# A nanobody against a Spirosoma LytTR-type domain

The binder covers a patch of loops and short helical stretches on an HTH LytTR-type domain-containing protein from Spirosoma, where polar side chains and exposed backbone lie among hydrophobic groups. All structures here are predictions, and every change in binding is a model's assessment of them, not a measurement.

Target sequence: MKRLPGKRGEHHYDPQQVLYLTGHINYSFLHLLNGEVVMSCRTLKWFEDQWPQFLRVHKKVLINQTYIASCKPAGNSTDTNYITMINDTSFEIARRRVPGVLNLLAQLELMSA

Starting nanobody: QVQLVQSGGGLVQAGGSLRLSCAASVRTFSDYAMGWYRQAPGKQRELVADIINERSIYYADSGKGRFTISRDNAKNTVYLQMNRLKPEDTAVYYCHARLIFRPFKHAWGQGTQVTVSS

Co-folded model of the target and the binder:
């Protein structure tokens, strides 16, 4: 059984309670559905490897795809691609990650049809 | 396809309560996250509440503390209990369903009018 560290030791967080994570160099912040923010000593990479439902959209942002509200692809080269979460928080999708992110989301949409 | 049939709604005085219901025609209701949206005239549709299960519930600020979302998986039904209603809550309320693991296909109920008089 994998144990995920929390701000108070070896607490295991349920990924379904996490809306998204934001990263710093050596730390991650878990943004919970209830509005609380919890600091972890693990990196976004570590969570990404452990939580397959999460999608890396930016070097500093890992989102729970279960709680995506919309995705707005850019109409031209000056527009930015965004994902908006159910709480209205929006994240820019990093330019180099756009093709992979949009392809994954398109594949998931086809599977649900 | 998911079909959503809403009931409840109507006219109520400020301070009053209403309970909205939405029944889903699906085989495995527990695979769906359920929600309630509302749209006032001339405004964009906005999320009010979203529920996966009793431990995974989101409330928008506009109704937090006054509204309670719940679901009965045995009856394939989601509810929105709305207390201490204000005239600003006047809107068409829409039931919403999305697959928990693939959220891009959305199903919507027909809408029900909620009118809160002062």
């Amino acid at each position: 059984m994998k144990r995920l560290p929390g701000k108070r030791g070896e607490h295991h967080y349920d990924p379904q309670q996490v809306l998204y994570l934001t990263g710093h160099i050596n730390y991650s912040f878990l943004h919970l559905l209830n509005g609380e923010v919890v600091m972890s000593c693990r990196t976004l990479k570590w969570f990404e490897d452990q939580w397959p439902q999460f999608l890396r959209v930016h070097k500093k942002v890992l989102i729970n795809q279960t709680y995506i509200a919309s995705c707005k692809p850019a109409g031209n080269s000056t527009d930015t691609n965004y994902i908006t979460m159910i709480n209205d928080t929006s994240f820019e999708i990093a330019r180099r990650r756009v093709p992979g992110v949009l392809n994954l989301l398109a594949q998931l949409e086809l599977m649900s049809a | 396809q998911v079909q959503l049939v809403q009931s409840g709604g109507g006219l109520v005085q400020a301070g009053g309560s209403l309970r909205l219901s939405c029944a889903a025609s699906v085989r495995t209701f527990s695979d769906y996250a359920m929600g309630w949206y509302r749209q006032a005239p001339g405004k964009q549709r906005e999320l009010v509440a979203d529920i996966i299960n009793e431990r995974s519930i989101y409330y928008a600020d506009s109704g937090k503390g006054r509204f309670t979302i719940s679901r009965d998986n045995a009856k394939n039904t989601v509810y929105l209990q709305m207390n201490r209603l204000k005239p600003e809550d006047t809107a068409v309320y829409y039931c919403h369903a999305r697959l928990i693991f693939r959220p891009f296909k959305h199903a919507w109920g027909q809408g029900t009018q909620v009118t809160v008089s002062s």

Residues are numbered sequentially along each chain, not by an antibody scheme. At the start, the binder's CDR2 loop and framework Leu47 cover target Gln16, Tyr67, Ile86 and Asn87. CDR3 meets target Thr66, Ile68 and the stretch from Leu105 to Ser112. Each candidate is made from, and compared with, the best design so far, called the reference. Edits are always to the binder.

## Polar contacts of the two loops

Leucine in place of CDR3 Arg102 is predicted to weaken binding. The arginine hydrogen-bonds to the backbone of target Leu108 and lies against Leu108, Glu109 and Ser112. Leucine's side chain cannot donate that bond, which may be why the model finds no reliable placement for the binder.

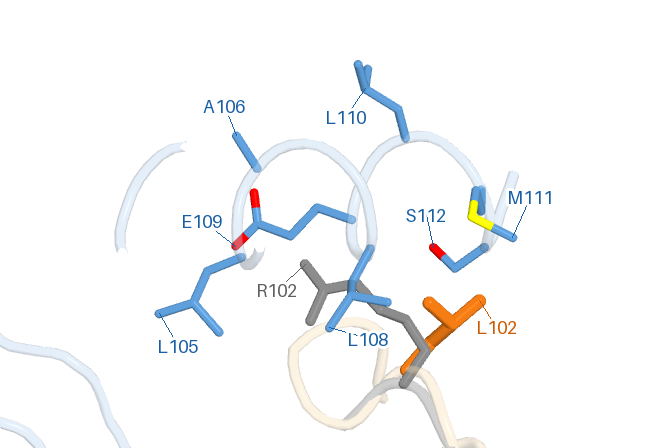
Leucine in place of Arg102 near target Leu108, Glu109 and Ser112, with the old side chain gray, the new one orange and target residues blue, as in all close-ups. Each close-up shows one of several predicted models, with close polar atoms joined by dashes; a bond that most other predictions lack is treated as absent in the text.

With leucine in place of CDR2 Asn53, the candidate is a poorer predicted binder. Asparagine hydrogen-bonds to target Gln16, whereas leucine offers similar size without the polar group. The binding geometry becomes uncertain, suggesting that the amide matters.

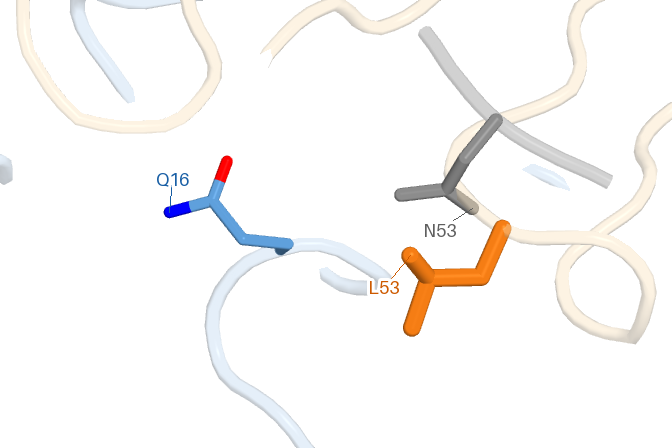
Leucine in place of Asn53, beside target Gln16.

Asparagines in place of both Arg102 and Lys105 in CDR3 are favored by the calculation. Asn102 keeps the bond to target Leu108 and rests against it, though it no longer reaches Glu109 or Ser112. Asn105 settles against Ser112, which the lysine only grazes, and binder Ile52 gains contact with target Gln16. A short donor appears sufficient at 102, but neither edit can be credited alone. Both enter the reference.

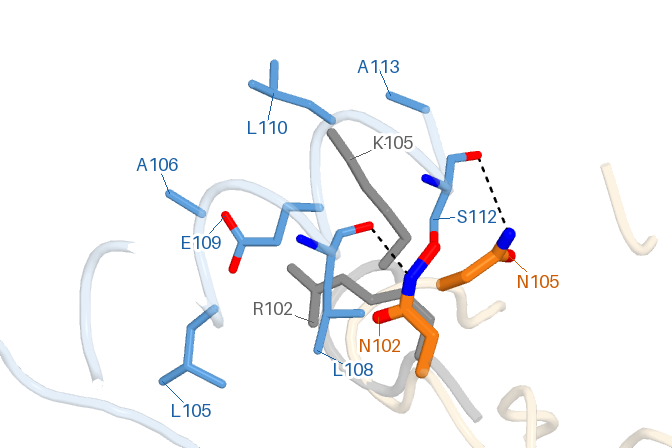
Asparagines in place of Arg102 and Lys105, near target Leu108, Glu109 and Ser112.

## CDR3 along the Thr66 loop and the helix

Leucine in place of Ile100 is predicted to be deleterious. Isoleucine leans on target Thr66 and hydrogen-bonds to it through its own backbone. Leucine could in principle make the same bond, yet it yields no dependable complex. Isoleucine's branching next to the backbone may help hold the loop in shape.

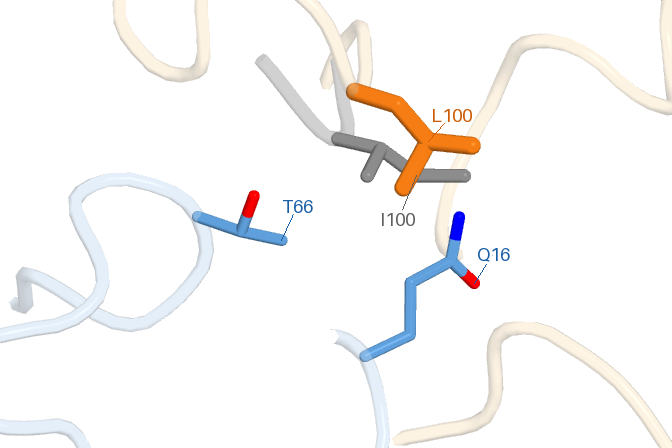
Leucine in place of Ile100, with target Gln16 and Thr66.

A candidate with isoleucine in place of Pro103 and valine in place of Phe104 is less likely to bind, by the model. In the reference, proline contacts target Thr66 and phenylalanine covers helical Leu105 and Glu109. The candidate cannot be placed with confidence. Losing either proline's rigidity or the broad aromatic ring could be responsible.

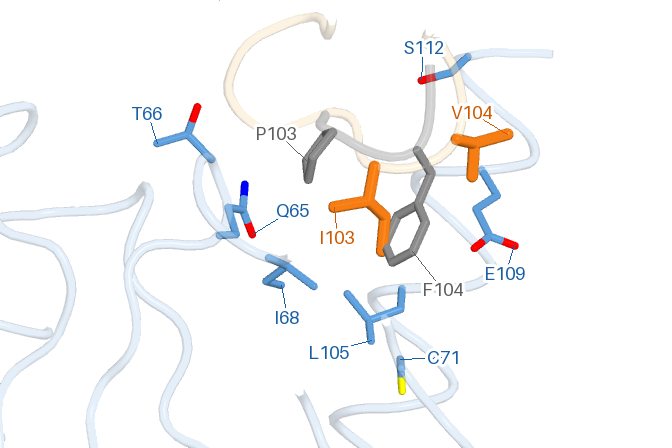
Isoleucine and valine in place of Pro103 and Phe104, laid onto the reference pose near target Thr66, Leu105 and Glu109.

## CDR2 beside Gln16

Alanine in place of Ser56 is predicted to strengthen binding. Serine touches target Gln16 and hydrogen-bonds to its backbone, while alanine keeps only the close contact. The bond may not repay the cost of stripping water from the hydroxyl, leaving a methyl group the better fit. Ala56 is carried forward.

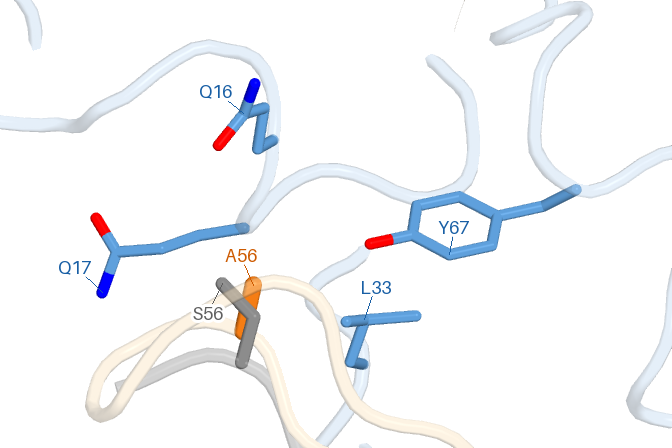
Alanine in place of Ser56, among target Gln16, Gln17, Leu33 and Tyr67.

## The flanks of CDR3 and position 57

Serine in place of Phe101, together with lysine in place of His106, gives a better predicted binder. The backbone bond from Phe101 to target Gln65 disappears, and serine only skims Gln65 and Leu108. Lysine brushes target Ala69, where histidine has no consistent partner. These faint contacts do not explain the gain, and the pair joins the reference with its contributions unseparated.

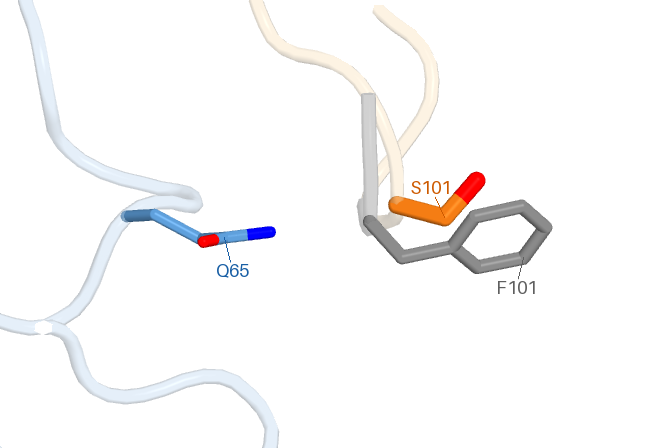
Serine in place of Phe101, beside target Gln65.

Lysine in place of Arg98 with arginine in place of Leu99 is strongly disfavored by the calculation. Arg98 hydrogen-bonds to the backbone of target Thr66, which Leu99 scarcely reaches. After the edits, no trustworthy arrangement emerges. Lysine keeps the charge but lacks arginine's reach and bonding geometry, although the new charge at 99 could also be at fault.

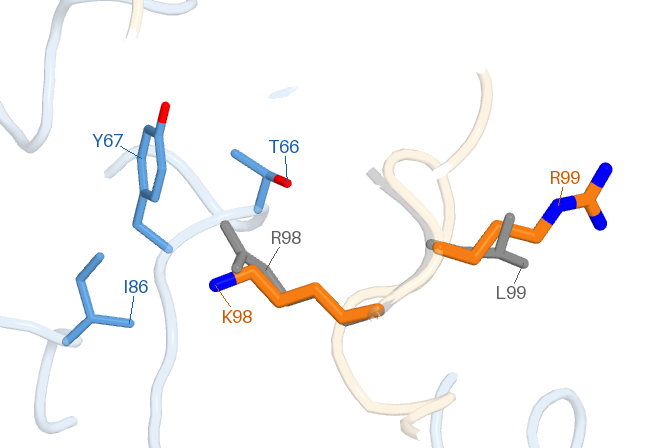
Lysine and arginine in place of Arg98 and Leu99, laid onto the reference pose near target Thr66, Tyr67 and Ile86.

Combining leucine in place of CDR2 Ile57 with serine in place of Arg98 is predicted to weaken binding. The binder docks differently: position 57 trades a glancing contact with target Leu33 for Tyr27 and Met39, and position 98 trades its Thr66 bond for a faint touch on His24. Losing the arginine may release the original pose, but that edit is not isolated.

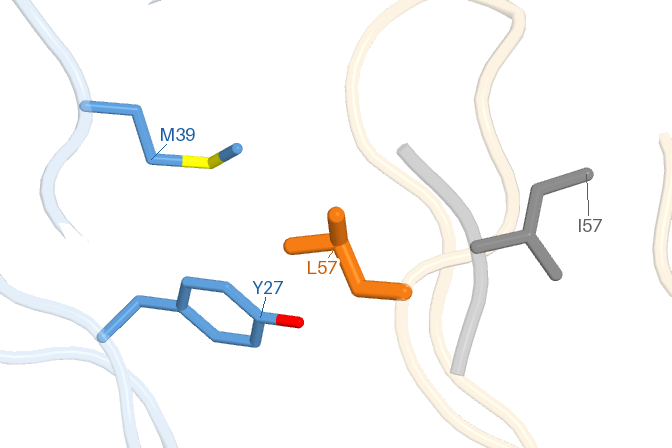
Leucine in place of Ile57 near target Tyr27 and Met39, with the old binder laid onto the new pose.

## Contacts at Gln17, Thr66 and Leu108

Asparagine in place of CDR2 Arg55 is predicted to be beneficial. Both residues hydrogen-bond to target Gln17 through their backbone, so the contacts do not account for the difference. Shedding a long, positively charged side chain may help. The reference now carries Asn55.

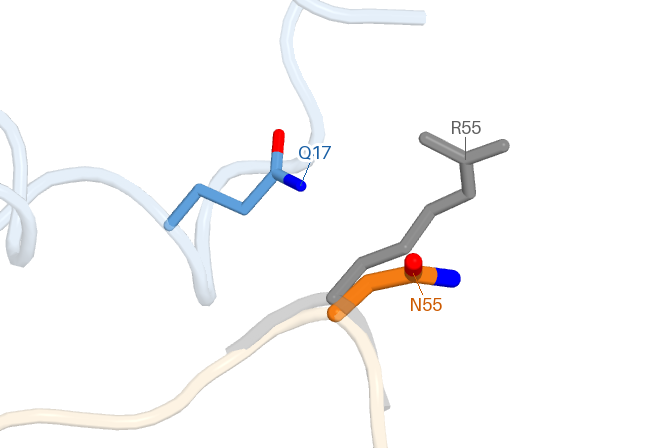
Asparagine in place of Arg55, beside target Gln17.

Threonine in place of Arg98 and arginine in place of Asn102 make a much poorer predicted binder. The original residues bond to the backbone of target Thr66 and Leu108, respectively, and the candidate has no convincing pose. Arg102 makes the Leu108 bond in the starting design, so suspicion falls more on the short threonine, though the pairing leaves this unproven.

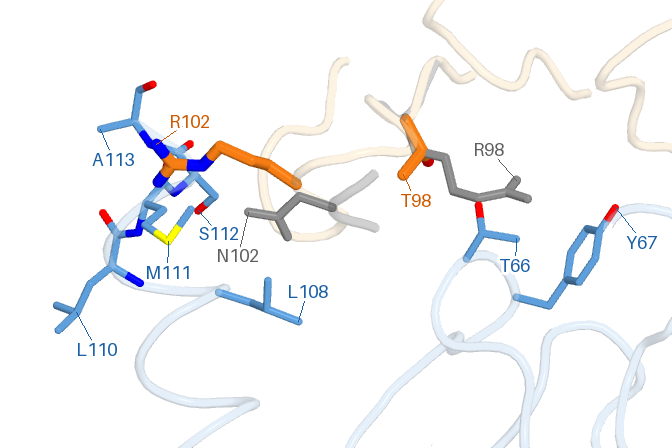
Threonine and arginine in place of Arg98 and Asn102, laid onto the reference pose near target Thr66 and Leu108.

## The rim of the interface

With aspartate in place of Ile57, the design is far less likely to bind, by the model. Isoleucine makes only marginal contact with target Leu33, yet the model cannot settle on a complex without it. That contact seems too small to explain the loss; a charge here may instead disturb CDR2 itself.

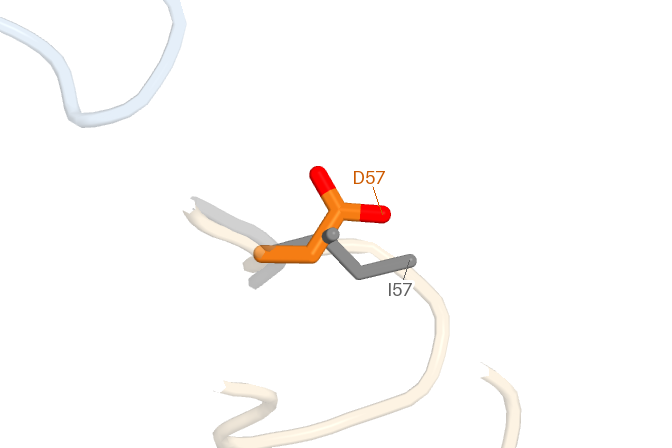
Aspartate in place of Ile57, with no target residue close enough to be drawn.

Histidine in place of Pro103 plus phenylalanine in place of Lys106 is predicted to be highly deleterious. Proline now rests on target Gln65, and lysine lightly touches Ala69. With the two aromatic replacements, the placement becomes unreliable. Added bulk or a loosened CDR3 turn are both plausible causes.

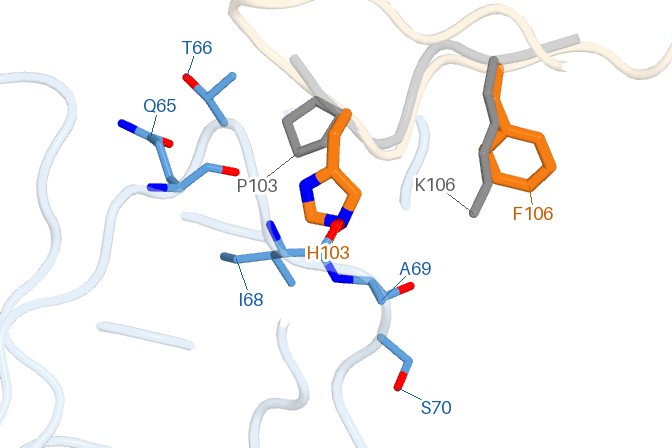
Histidine and phenylalanine in place of Pro103 and Lys106, near target Gln65, Ile68 and Ala69.

Valine in place of Ala56 is disfavored by the calculation. It still contacts target Gln16, but binder Asn53 loses its hydrogen bond to that residue. The branched side chain probably crowds the site. Taken with the serine comparison, this suggests a position suited to something both small and nonpolar.

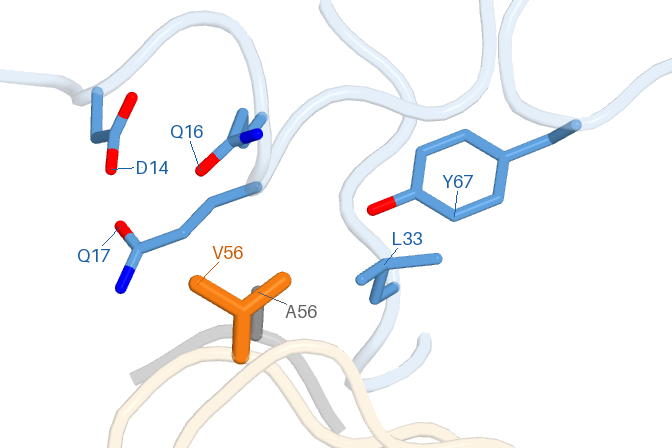
Valine in place of Ala56, among target Asp14, Gln16, Gln17, Leu33 and Tyr67.

## The tip of CDR3

Lysine in place of Phe104 is predicted to weaken binding greatly. The ring spreads over target Leu105, Leu108 and Glu109, whereas lysine just brushes Gln107 and Leu108. The binder shifts, separating its Asn102 from Leu108 and its Asp50 from target Ile86. New contacts from binder Asn55 to Gln17 and from Tyr58 to the Ile86 backbone do not compensate. Despite the nearby glutamate, this helix face seems to want a hydrophobic surface more than a positive charge.

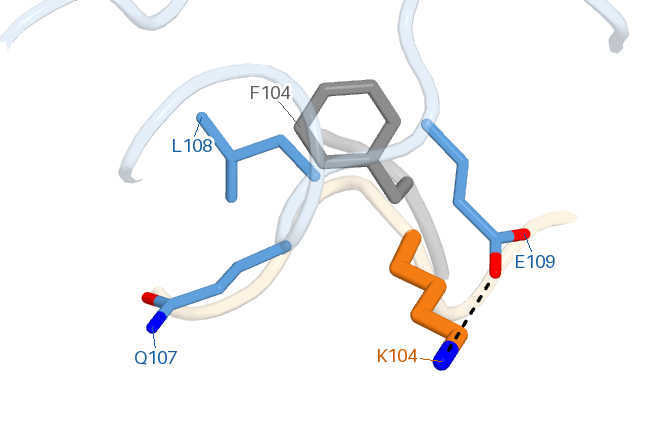
Lysine in place of Phe104 near target Gln107, Leu108 and Glu109, with the old binder laid onto the new pose.

Tyrosine in place of Pro103 yields a far poorer predicted binder. It keeps proline's contact with target Gln65, extends to Ile68 and Ala69, and hydrogen-bonds to Gln65 and the Ala69 backbone. Binder Ile100 and Ser101 also gain backbone bonds to Gln65, while Asp50 leaves target Ile86. The richer contacts do not explain the outcome; proline's restraint on the loop may matter more.

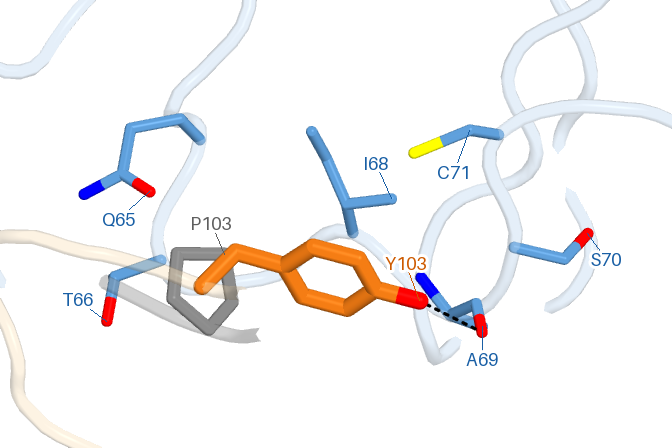
Tyrosine in place of Pro103, near target Gln65, Ile68 and Ala69.

## CDR2 beside Gln17

Aspartate in place of Asn55 is predicted to be about neutral. The backbone bond to target Gln17 persists, and the added negative charge makes little apparent difference. Asn55 stays in the reference.

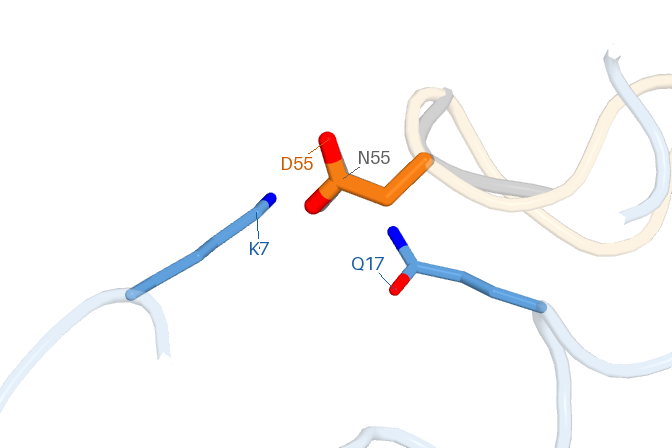
Aspartate in place of Asn55, with target Lys7 and Gln17.

## The whole interface

The best design carries Asn55, Ala56, Ser101, Asn102, Asn105 and Lys106. It is a far better predicted binder than the start, with a confidently modelled interface.

Final nanobody: QVQLVQSGGGLVQAGGSLRLSCAASVRTFSDYAMGWYRQAPGKQRELVADIINENAIYYADSGKGRFTISRDNAKNTVYLQMNRLKPEDTAVYYCHARLISNPFNKAWGQGTQVTVSS

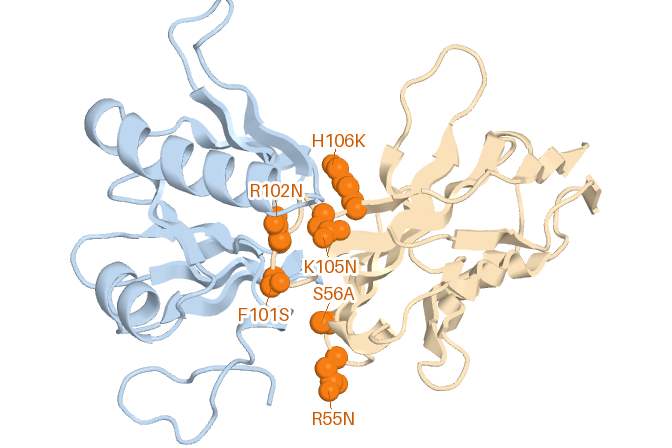
The final complex, with the target pale blue, the binder pale orange and side chains that differ from the start as orange spheres.

Around target Gln16 and Gln17, the predictions favor compact CDR2 side chains: a hydrogen-bonding asparagine at 53, asparagine or aspartate at 55, and alanine at 56. Binder Ile52 spans target Gln16 and Tyr67, while Leu47, Asp50 and Tyr58 cover target Ile86, though none of those binder positions is varied here.

At target Thr66, the predictions favor Ile100 and Arg98, the latter on the evidence of paired edits only. Proline is preferred at 103. The target helix appears to want a broad hydrophobic ring at 104 and a donor at 102 for the Leu108 backbone, with Asn105 beside target Ser112.

The calculations argue against leucine at 53, 100 or 102, extra bulk at 56, aspartate at 57, lysine at 104, and replacing Pro103, even with a residue that makes more contacts.